Student: The target is the flagellar motor switch protein FliG: MFEDIVKLSNIALQRTLKEVDNDVLTMALKGTNEEISNKINANISKRLQELIKENMEYMGPVRVRDVEQAQQKIVNVIRKLEDEGEIEISRGGTDEEFVV

The starting antibody Fv, numbered sequentially along each chain, is: VH: EVQLVESGGGLVQPGGSLRLSCAASGFKSNFSFVHWVRQAPGKGLEWVASIFLAIGSTYYADSVKGRFTISADTSKNTAYLQMNSLRAEDTAVYYCARELIWHSPSEDGGINYWGQGTLVTVSS VL: DIQMTQSPSSLSASVGDRVTITCRASQDIENALAWYQQKPGKAPKLLIYSASTLESGVPSRFSGSRSGTDFTLTISSLQPEDFATYYCQQLDYDYETLTFGQGTKVEIK

Structure prediction before any mutation:
């Protein structure tokens, strides 16, 4: 579910991240793979990238449940924005295969 | 509602010390900076020091390094500027200001909230 | 360190005039520049961040632009409440330092 964030357009992701607290984003990114981290970093400012990195290092080890809760908050924002028509999930190729 | 209130300014002799406080209310996140910015009489704005509240990282202008210490007590929503070895050129209005980082997945920018300022006068 | 050269240091203008204030950075700072308004005896007020984005509640007669390392604040039609001193400010990402321009005083003609 959260892993599907890499499938969002840059515009949709940037719109989503405007609704997400940076503390939540930092927690959600703990221990994520490079594909997710690269997608997020390409869609935020350089200053925010550096501050998130520093905050992650400061936090040290965290509970997996706390990471999952933060990720679920972001997924909920994506669903809300799609339901409100604020973002669109692009369909490419075989469009019927794309879900959020 | 968001507010910043400075206190602790006053008259002090050269070589003396003074501690400024910045009480904040209405802020939800420590993912932000507190800045101290000063303005000498009839002069422009000069950045003094910053603290990133989430982890406590501190930054100082060269003119105050080793003499000033910025700190924060996030449980009291209050930041401090301890000023030691004060000099006449430190005479200024000192503003507390807060920069929120959540504003931008796109680009960085400005200091959103400012206090009213507190006057520090260093004079014999 | 990054130096900010702000010009002019002062100008006189009438209500309704178009006013332009410039800041030049000594090196590339991308869009990491803000503009502030300060009236006598008051704290600075953020007008524009990220070079061109208006802060909430700022009138649309204010605009900012960037061309390379040159940044411009424009007031399209000066109002009586716009007589103030204006400052640019940059953030040095690498060292987490801030630098203000010297200021531009806008006075009634």
């Amino acid at each position: 579910m959260f892993e599907d964030i890499v499938k969002l357009s840059n515009i949709a992701l940037q719109r989503t991240l405007k609704e997400v607290d940076n503390d939540v984003l930092t927690m959600a990114l703990k221990g994520t793979n490079e594909e997710i981290s690269n997608k997020i970093n390409a869609n935020i400012s350089k200053r925010l990238q550096e501050l998130i990195k520093e905050n992650m290092e400061y936090m040290g080890p965290v509970r997996v449940r706390d990471v999952e809760q933060a990720q679920q908050k972001i997924v909920n924002v994506i669903r809300k924005l799609e339901d409100e028509g604020e973002i669109e999930i692009s369909r490419g190729g075989t469009d019927e295969e794309f879900v959020v | 509602e968001v507010q910043l209130v400075e206190s602790g300014g006053g008259l002090v002799q050269p070589g003396g010390s003074l501690r400024l406080s910045c009480a904040a209310s209405g802020f939800k996140s420590n993912f932000s900076f507190v800045h101290w910015v000063r303005q000498a009489p009839g002069k422009g704005l000069e950045w003094v020091a910053s603290i990133f509240l989430a982890i406590g990282s501190t930054y100082y202008a060269d003119s105050v390094k080793g003499r000033f210490t910025i700190s924060a007590d996030t449980s009291k929503n209050t930041a401090y500027l301890q000023m030691n070895s004060l000099r006449a050129e430190d005479t200024a209005v000192y503003y507390c200001a807060r920069e929120l980082i959540w504003h931008s997945p796109s680009e960085d920018g400005g200091i959103n909230y400012w206090g009213q300022g507190t006057l520090v006068t260093v004079s014999s | 360190d990054i130096q900010m050269t702000q010009s002019p240091s002062s100008l006189s203008a009438s209500v309704g005039d178009r006013v332009t204030i410039t800041c030049r950075a000594s090196q590339d700072i991308e869009n990491a520049l803000a503009w502030y308004q300060q009236k006598p005896g008051k704290a600075p007020k953020l007008l524009i961040y990220s070079a061109s984005t208006l802060e909430s509640g700022v009138p649309s007669r204010f605009s900012g632009s960037r061309s390379g390392t040159d940044f411009t604040l424009t007031i399209s039609s000066l109002q009586p409440e716009d007589f103030a001193t204006y400052y640019c400010q940059q953030l040095d990402y690498d060292y987490e330092t801030l630098t203000f321009g010297q200021g531009t005083k806008v006075e009634i003609k």

All structures and binding effects here are computed, and none has been measured.

The first mutant has two heavy-chain swaps, H:I55Y and H:I101W. H:I55 rests against the target's E54, N55 and Y58, while H:I101 meets L48 and L51 and hydrogen-bonds to N22 through its backbone. What happens?

Tutor: Predicted binding is much weaker, and the complex cannot be placed reliably. The rings may be too bulky for these sites, though either swap could be responsible.

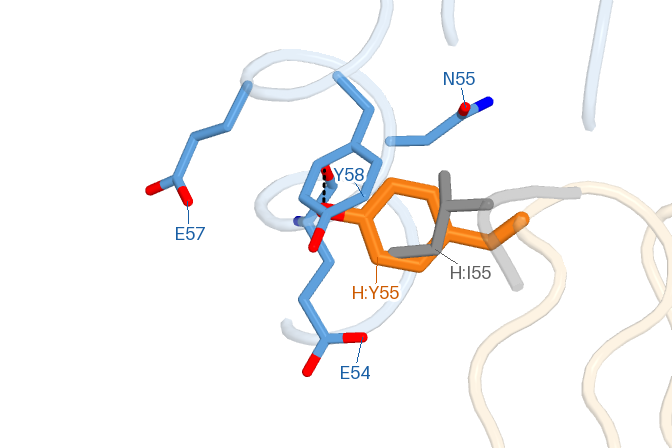
H:I55Y beside target E54, N55, E57 and Y58, with the old side chain gray, the new one orange and the target blue. Dashes in these pictures mark polar contacts in a single prediction; only those that persist from model to model count as bonds in the text.

Student: With H: and L: marking antibody residues and no prefix for FliG, what about H:A54V with H:E99F? The alanine grazes N55 and Y58, and the glutamate forms a salt bridge with R47.

Tutor: The modelled interface deteriorates sharply, leaving no trustworthy arrangement. Phenylalanine cannot balance the charge of R47, a plausible cause, although valine may contribute.

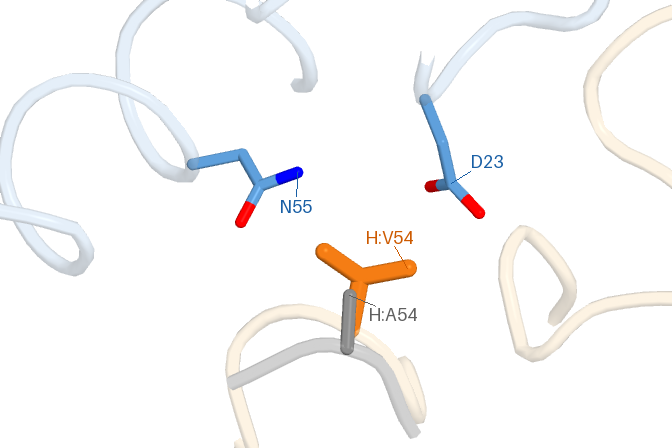
H:A54V overlaid on the parent pose, near target D23 and N55.

Student: Next come H:F31I and L:Y93D. H:F31 nestles among N22, L48, L51, I52 and N55, and L:Y93 leans on R47.

Tutor: The pair is predicted to be harmful, and the binding geometry becomes uncertain. Both swaps remove an aromatic ring, and isoleucine may not fill the largely hydrophobic site around H:F31.

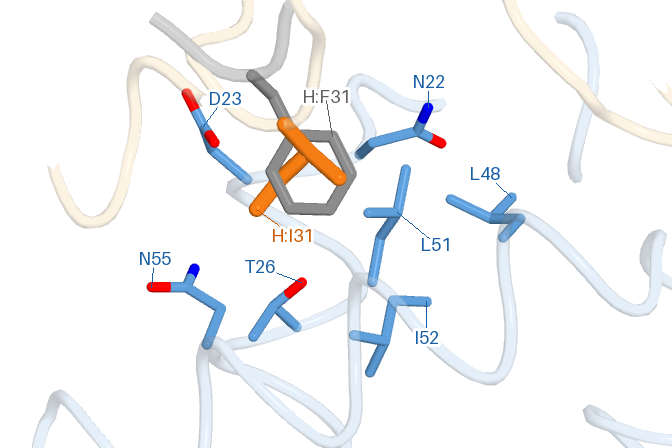
H:F31I among target N22, D23, T26, L48, L51, I52 and N55.

Student: Suppose that same phenylalanine changes by H:F31S, together with H:S104G, at a serine that brushes S45?

Tutor: Predicted binding is far weaker, with no dependable pose. A small polar serine would leave L48, L51 and I52 uncovered, and glycine might also loosen CDR-H3.

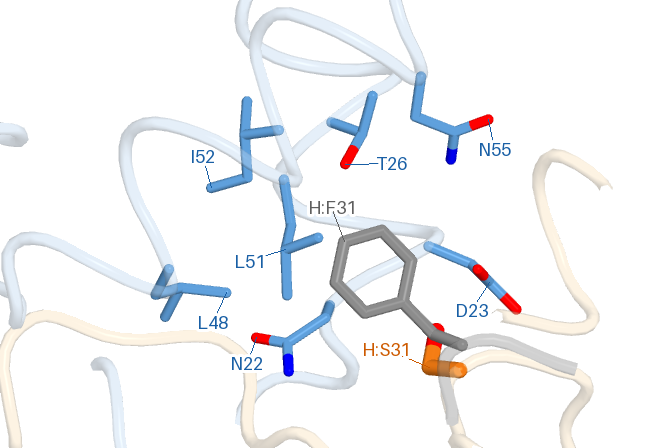
H:F31S overlaid on the parent pose, with target N22, D23, T26, L48, L51, I52 and N55.

Student: How do H:F33E and H:E99R fare? H:F33 lies against R47 and L51, and H:E99 pairs with R47.

Tutor: They are predicted to be very harmful, and the docking is unresolved. Arginine would probably repel R47, while the new glutamate would bring charge next to the nonpolar L51.

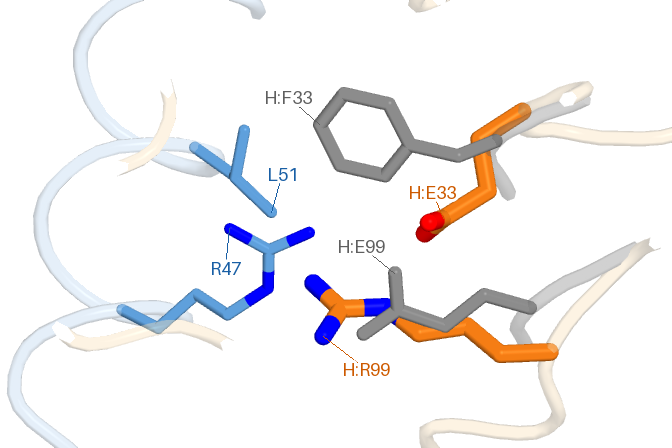
H:F33E and H:E99R overlaid on the parent pose, beside target R47 and L51.

Student: Consider H:S32A with L:E96D. The serine has no lasting target contact, while L:E96 bridges to R47 but also sits near the like-charged E50.

Tutor: Predicted binding is essentially unchanged, so the parent sequence stays. Neither new residue keeps a steady contact, and a salt bridge appears between L:E30 and K46. The L:E96 bridge seems dispensable, perhaps because its loss is offset by that new pair or by less repulsion from E50.

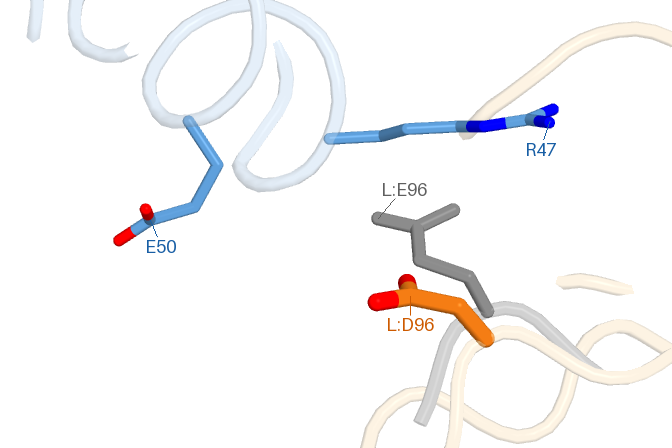
L:E96D with target R47 and E50.

Student: And H:N30T with H:Y59A? The old residues only skim D23 and E54, respectively.

Tutor: These are predicted to be harmless, but bring no gain. Threonine still skims D23, and alanine is out of reach of the target. Elsewhere, the H:S29 hydrogen bond to D23 and the L:E96 bridge disappear as L:E30 pairs with K46. Both swapped positions look peripheral.

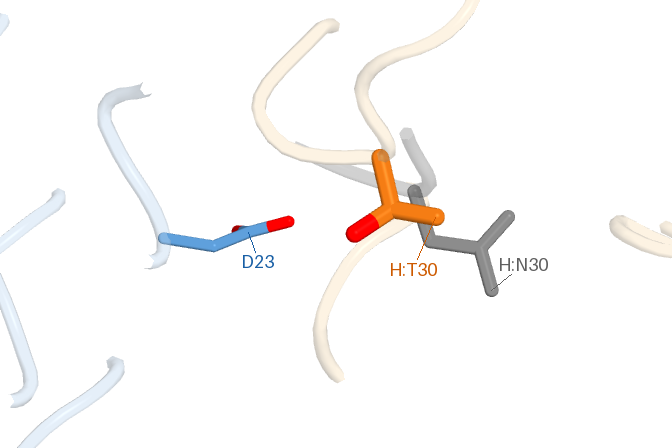
H:N30T next to target D23.

Student: What if H:F33Y alters the ring against R47 and L51, and H:S104Q replaces the serine near S45?

Tutor: The modelled interface deteriorates badly, and no convincing pose emerges. Tyrosine adds only a hydroxyl, so there may be little room for a polar group here, but glutamine could also be the cause.

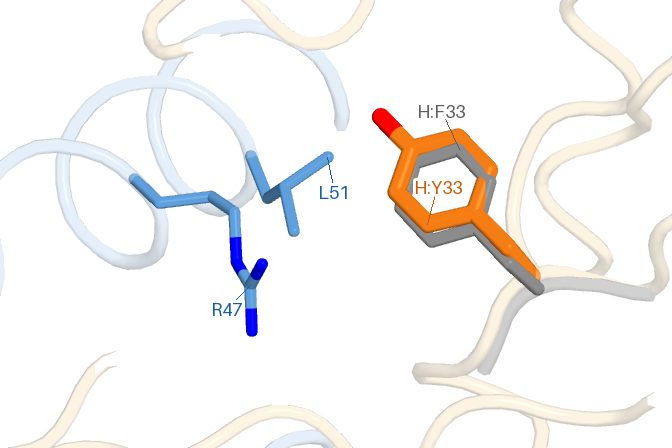
H:F33Y against target R47 and L51.

Student: Another mutant combines H:S29G and H:F33A. The serine hydrogen-bonds to D23, and the phenylalanine covers R47 and L51.

Tutor: Much weaker binding is predicted, without a reliable structure. The D23 bond vanished earlier at no apparent cost, so I suspect the gap left by the ring.

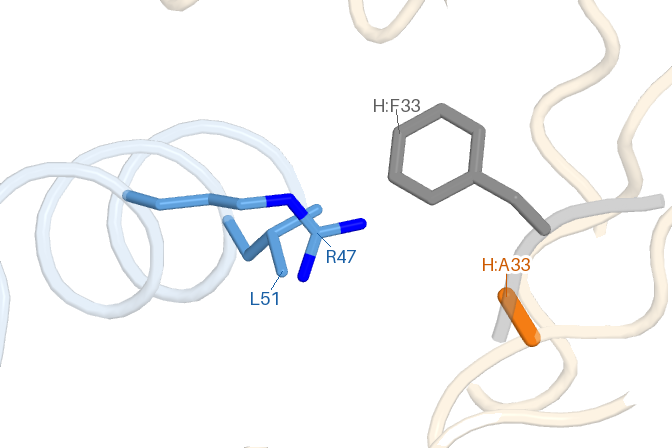
H:F33A with target R47 and L51.

Student: Take H:E99Y and H:D108A, at the acids that bridge to R47 and hydrogen-bond to S45, respectively.

Tutor: Predicted binding is again far weaker, and the placement is uncertain. Removing both negative charges probably leaves the region around R47 poorly complemented, though their separate shares are unknown.

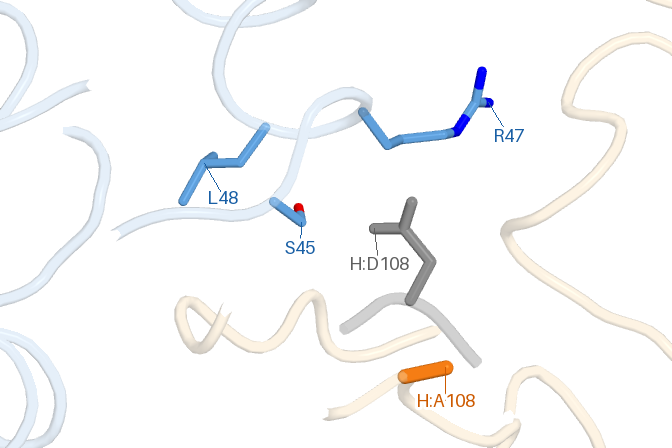
H:D108A near target S45, R47 and L48.

Student: What about H:F33L with H:I55Y? The first position meets R47 and L51, and the second meets E54, N55 and Y58.

Tutor: This combination is predicted to be severely harmful, with no credible pose. Leucine is hydrophobic but lacks a flat face to lay against arginine. However, H:I55Y was also in an earlier poor mutant, so the blame remains ambiguous.

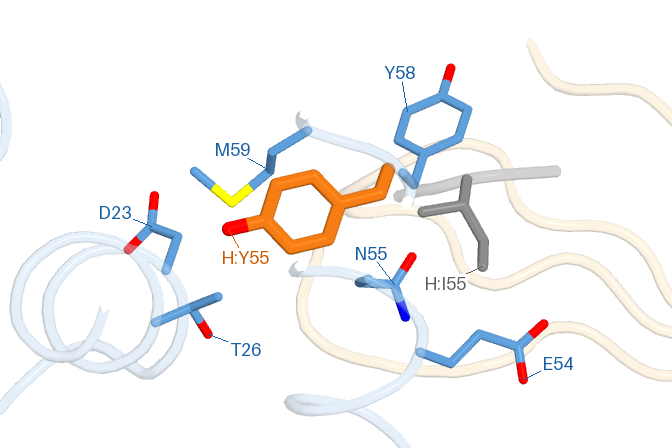
H:I55Y with target D23, T26, E54, N55, Y58 and M59.

Student: Then there are H:Y59W and L:L91Y. H:Y59 makes glancing contact with E54, and L:L91 presses against R47.

Tutor: The modelled interface holds about level, and the parent sequence is kept. Tryptophan finds no steady partner, tyrosine only grazes R47, and both H:F33 and L:E96 lose contact with that arginine. The contacts do not explain why these losses cost so little.

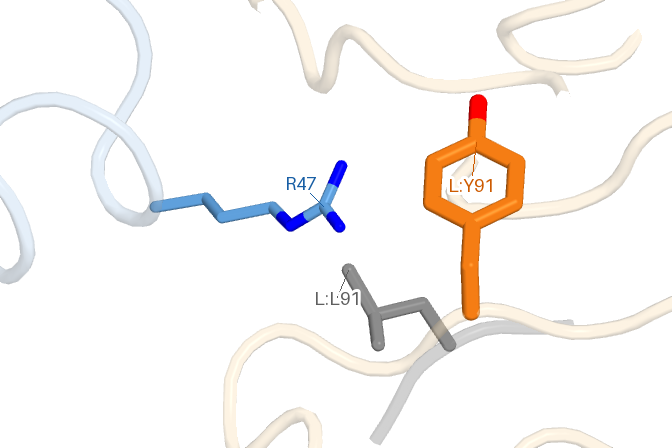
L:L91Y beside target R47.

Student: In CDR-H2, what do H:A54P and H:I55M do? The alanine lightly touches N55 and Y58, and the isoleucine sits against both, plus E54.

Tutor: Predicted binding is stronger, and this mutant becomes the parent sequence. Proline and methionine keep the same partners, so the contacts offer no explanation. Proline might steady the loop, or flexible methionine might fit the helix better.

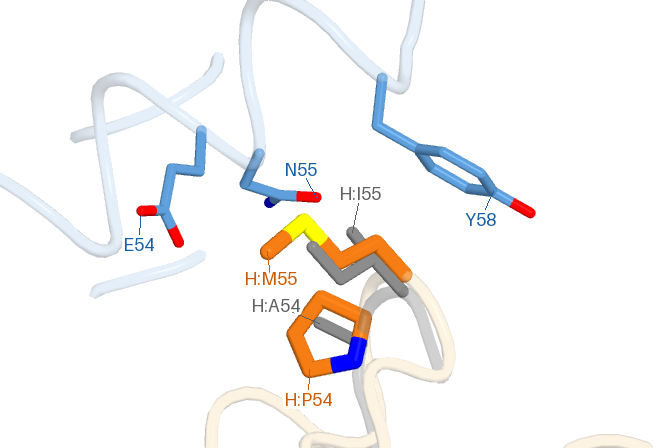
H:I55M and H:A54P facing target E54, N55 and Y58.

Student: From that parent, how about H:H103D and H:P105N? The histidine hydrogen-bonds to N22 and the backbone of L17 and V20, and lies against L17, N22 and L48. The proline contacts Q14, N43 and I44.

Tutor: The modelled interface deteriorates. Aspartate makes no steady contact, asparagine only brushes the proline's partners, and the H:S29 bond to D23 goes. The tip of CDR-H3 probably loses its grip, since aspartate cannot donate hydrogen bonds as histidine does and asparagine lacks proline's rigidity.

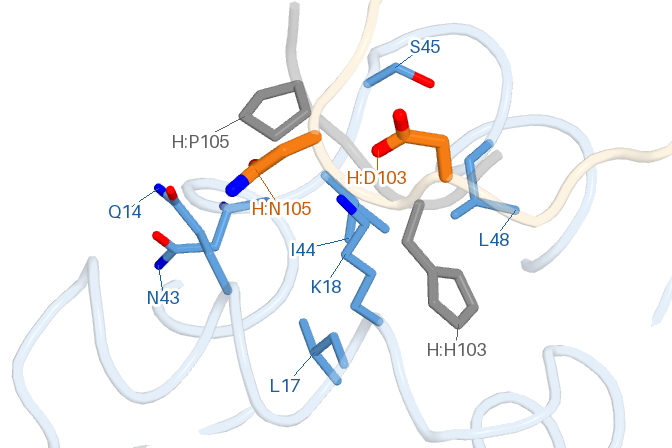
H:H103D and H:P105N with target Q14, L17, K18, N43, I44, S45 and L48.

Student: Next are H:M55T and L:A32Y. The methionine rests on E54, N55 and Y58, while the alanine has no regular target contact.

Tutor: The modelled interface improves greatly, and both swaps join the parent sequence. H:T55 hydrogen-bonds to E54 and stays against E54 and Y58. L:Y32 reaches R47, lying along it and hydrogen-bonding to its backbone. H:F52 also gains contact with E54, and H:S57 a hydrogen bond to it. Hydroxyls suit that carboxylate and tyrosine spans a gap, so either swap could drive the gain.

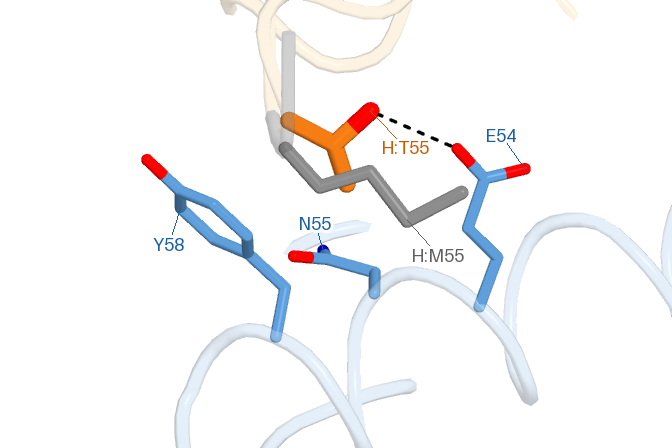
H:M55T with target E54, N55 and Y58.

Student: What follows from H:F31I with H:F52S? H:F31 still occupies its site by L48, L51 and I52, and H:F52 covers L51 and E54.

Tutor: Predicted binding becomes much weaker, and the pose cannot be trusted. Both rings touch L51, so losing them together probably strips much of its cover.

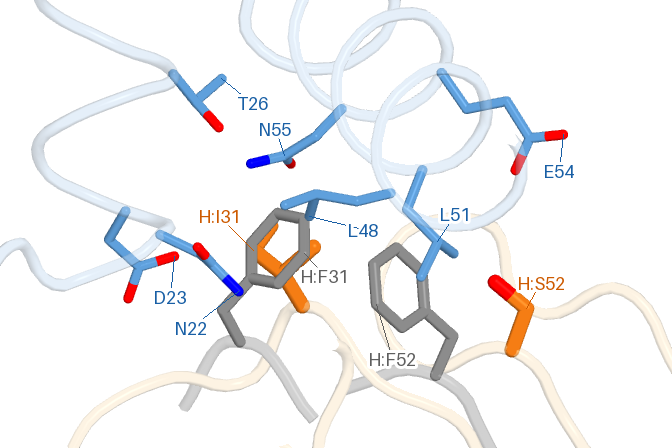
H:F31I and H:F52S with target N22, D23, T26, L48, L51, E54 and N55.

Student: On the light chain, what of L:Y93E and L:L98A? The tyrosine now lies against K46 and R47, and the leucine has no persistent target contact.

Tutor: They are predicted to be harmful. Glutamate retains only K46, and alanine makes no steady contact. L:Y95 picks up R47 and L51, but H:F33 and L:E96 lose R47, and H:F52 loses E54. As with L:Y93D, an acid may be a poor substitute for the ring despite the positive neighbors, though neither swap was tested alone.

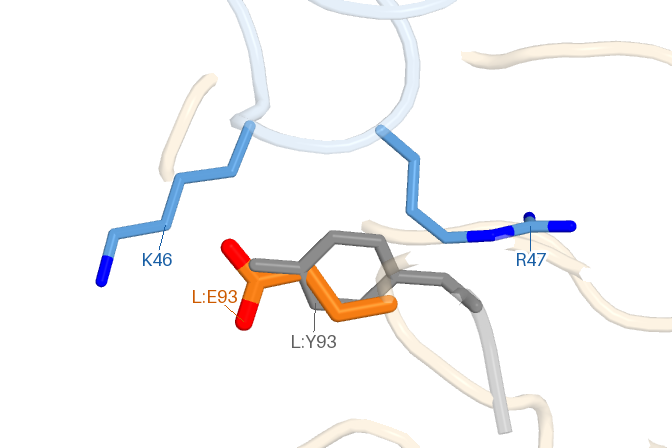
L:Y93E beside target K46 and R47.

Student: And H:H103S with H:S104I? The histidine engages L17, V20 and N22, and the serine now shares a backbone-to-backbone hydrogen bond with S45.

Tutor: Predicted binding stays about the same, so neither is adopted. H:S103 keeps the L17 contact and the N22 hydrogen bond but loses the backbone bonds. H:I104 trades S45 for contact with Q14 and K18, which may compensate. Unlike aspartate, serine can still donate a hydrogen bond.

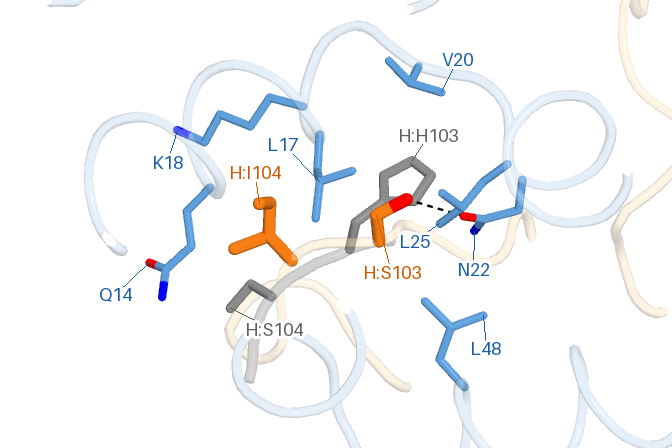
H:H103S and H:S104I with target Q14, L17, K18, V20, N22, L25 and L48.

Student: Which design is best overall, and what does FliG want from a binder?

Tutor: The best carries H:A54P, H:I55T and L:A32Y. Its predicted binding is far stronger than the start's, with moderate confidence in the modelled interface. Its sequence is: VH: EVQLVESGGGLVQPGGSLRLSCAASGFKSNFSFVHWVRQAPGKGLEWVASIFLPTGSTYYADSVKGRFTISADTSKNTAYLQMNSLRAEDTAVYYCARELIWHSPSEDGGINYWGQGTLVTVSS VL: DIQMTQSPSSLSASVGDRVTITCRASQDIENYLAWYQQKPGKAPKLLIYSASTLESGVPSRFSGSRSGTDFTLTISSLQPEDFATYYCQQLDYDYETLTFGQGTKVEIK

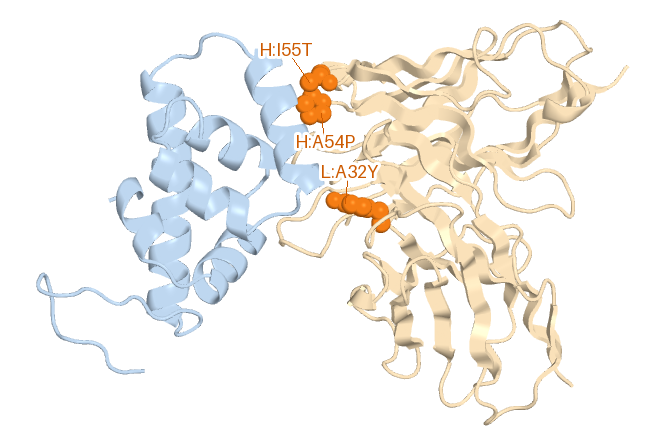
The final complex, with the target pale blue, the binder pale orange and side chains that differ from the start as orange spheres.

Tutor: The predictions favor hydrophobic cover for the helical patch of L48, L51 and I52, supplied by H:F31, H:F33, H:F52 and H:I101. Around R47 they favor both acids and rings: H:E99 and H:D108 form salt bridges in the final model, while L:Y32 and L:Y93 lie against the arginine. At E54 they favor small hydroxyl side chains, H:T55 and H:S57, with H:P54 alongside. The CDR-H3 tip seems to want a hydrogen-bond donor at H:103 for N22, and proline at H:105 against Q14, N43 and I44.

They disfavor replacing those phenylalanines, removing the charge at H:99, putting large rings at H:55 or H:101, and placing acids at H:103 or L:93. The edge positions H:30 and H:59, and the L:E96 bridge, look more forgiving. Because every mutant carries two swaps, these preferences for individual positions remain inferences.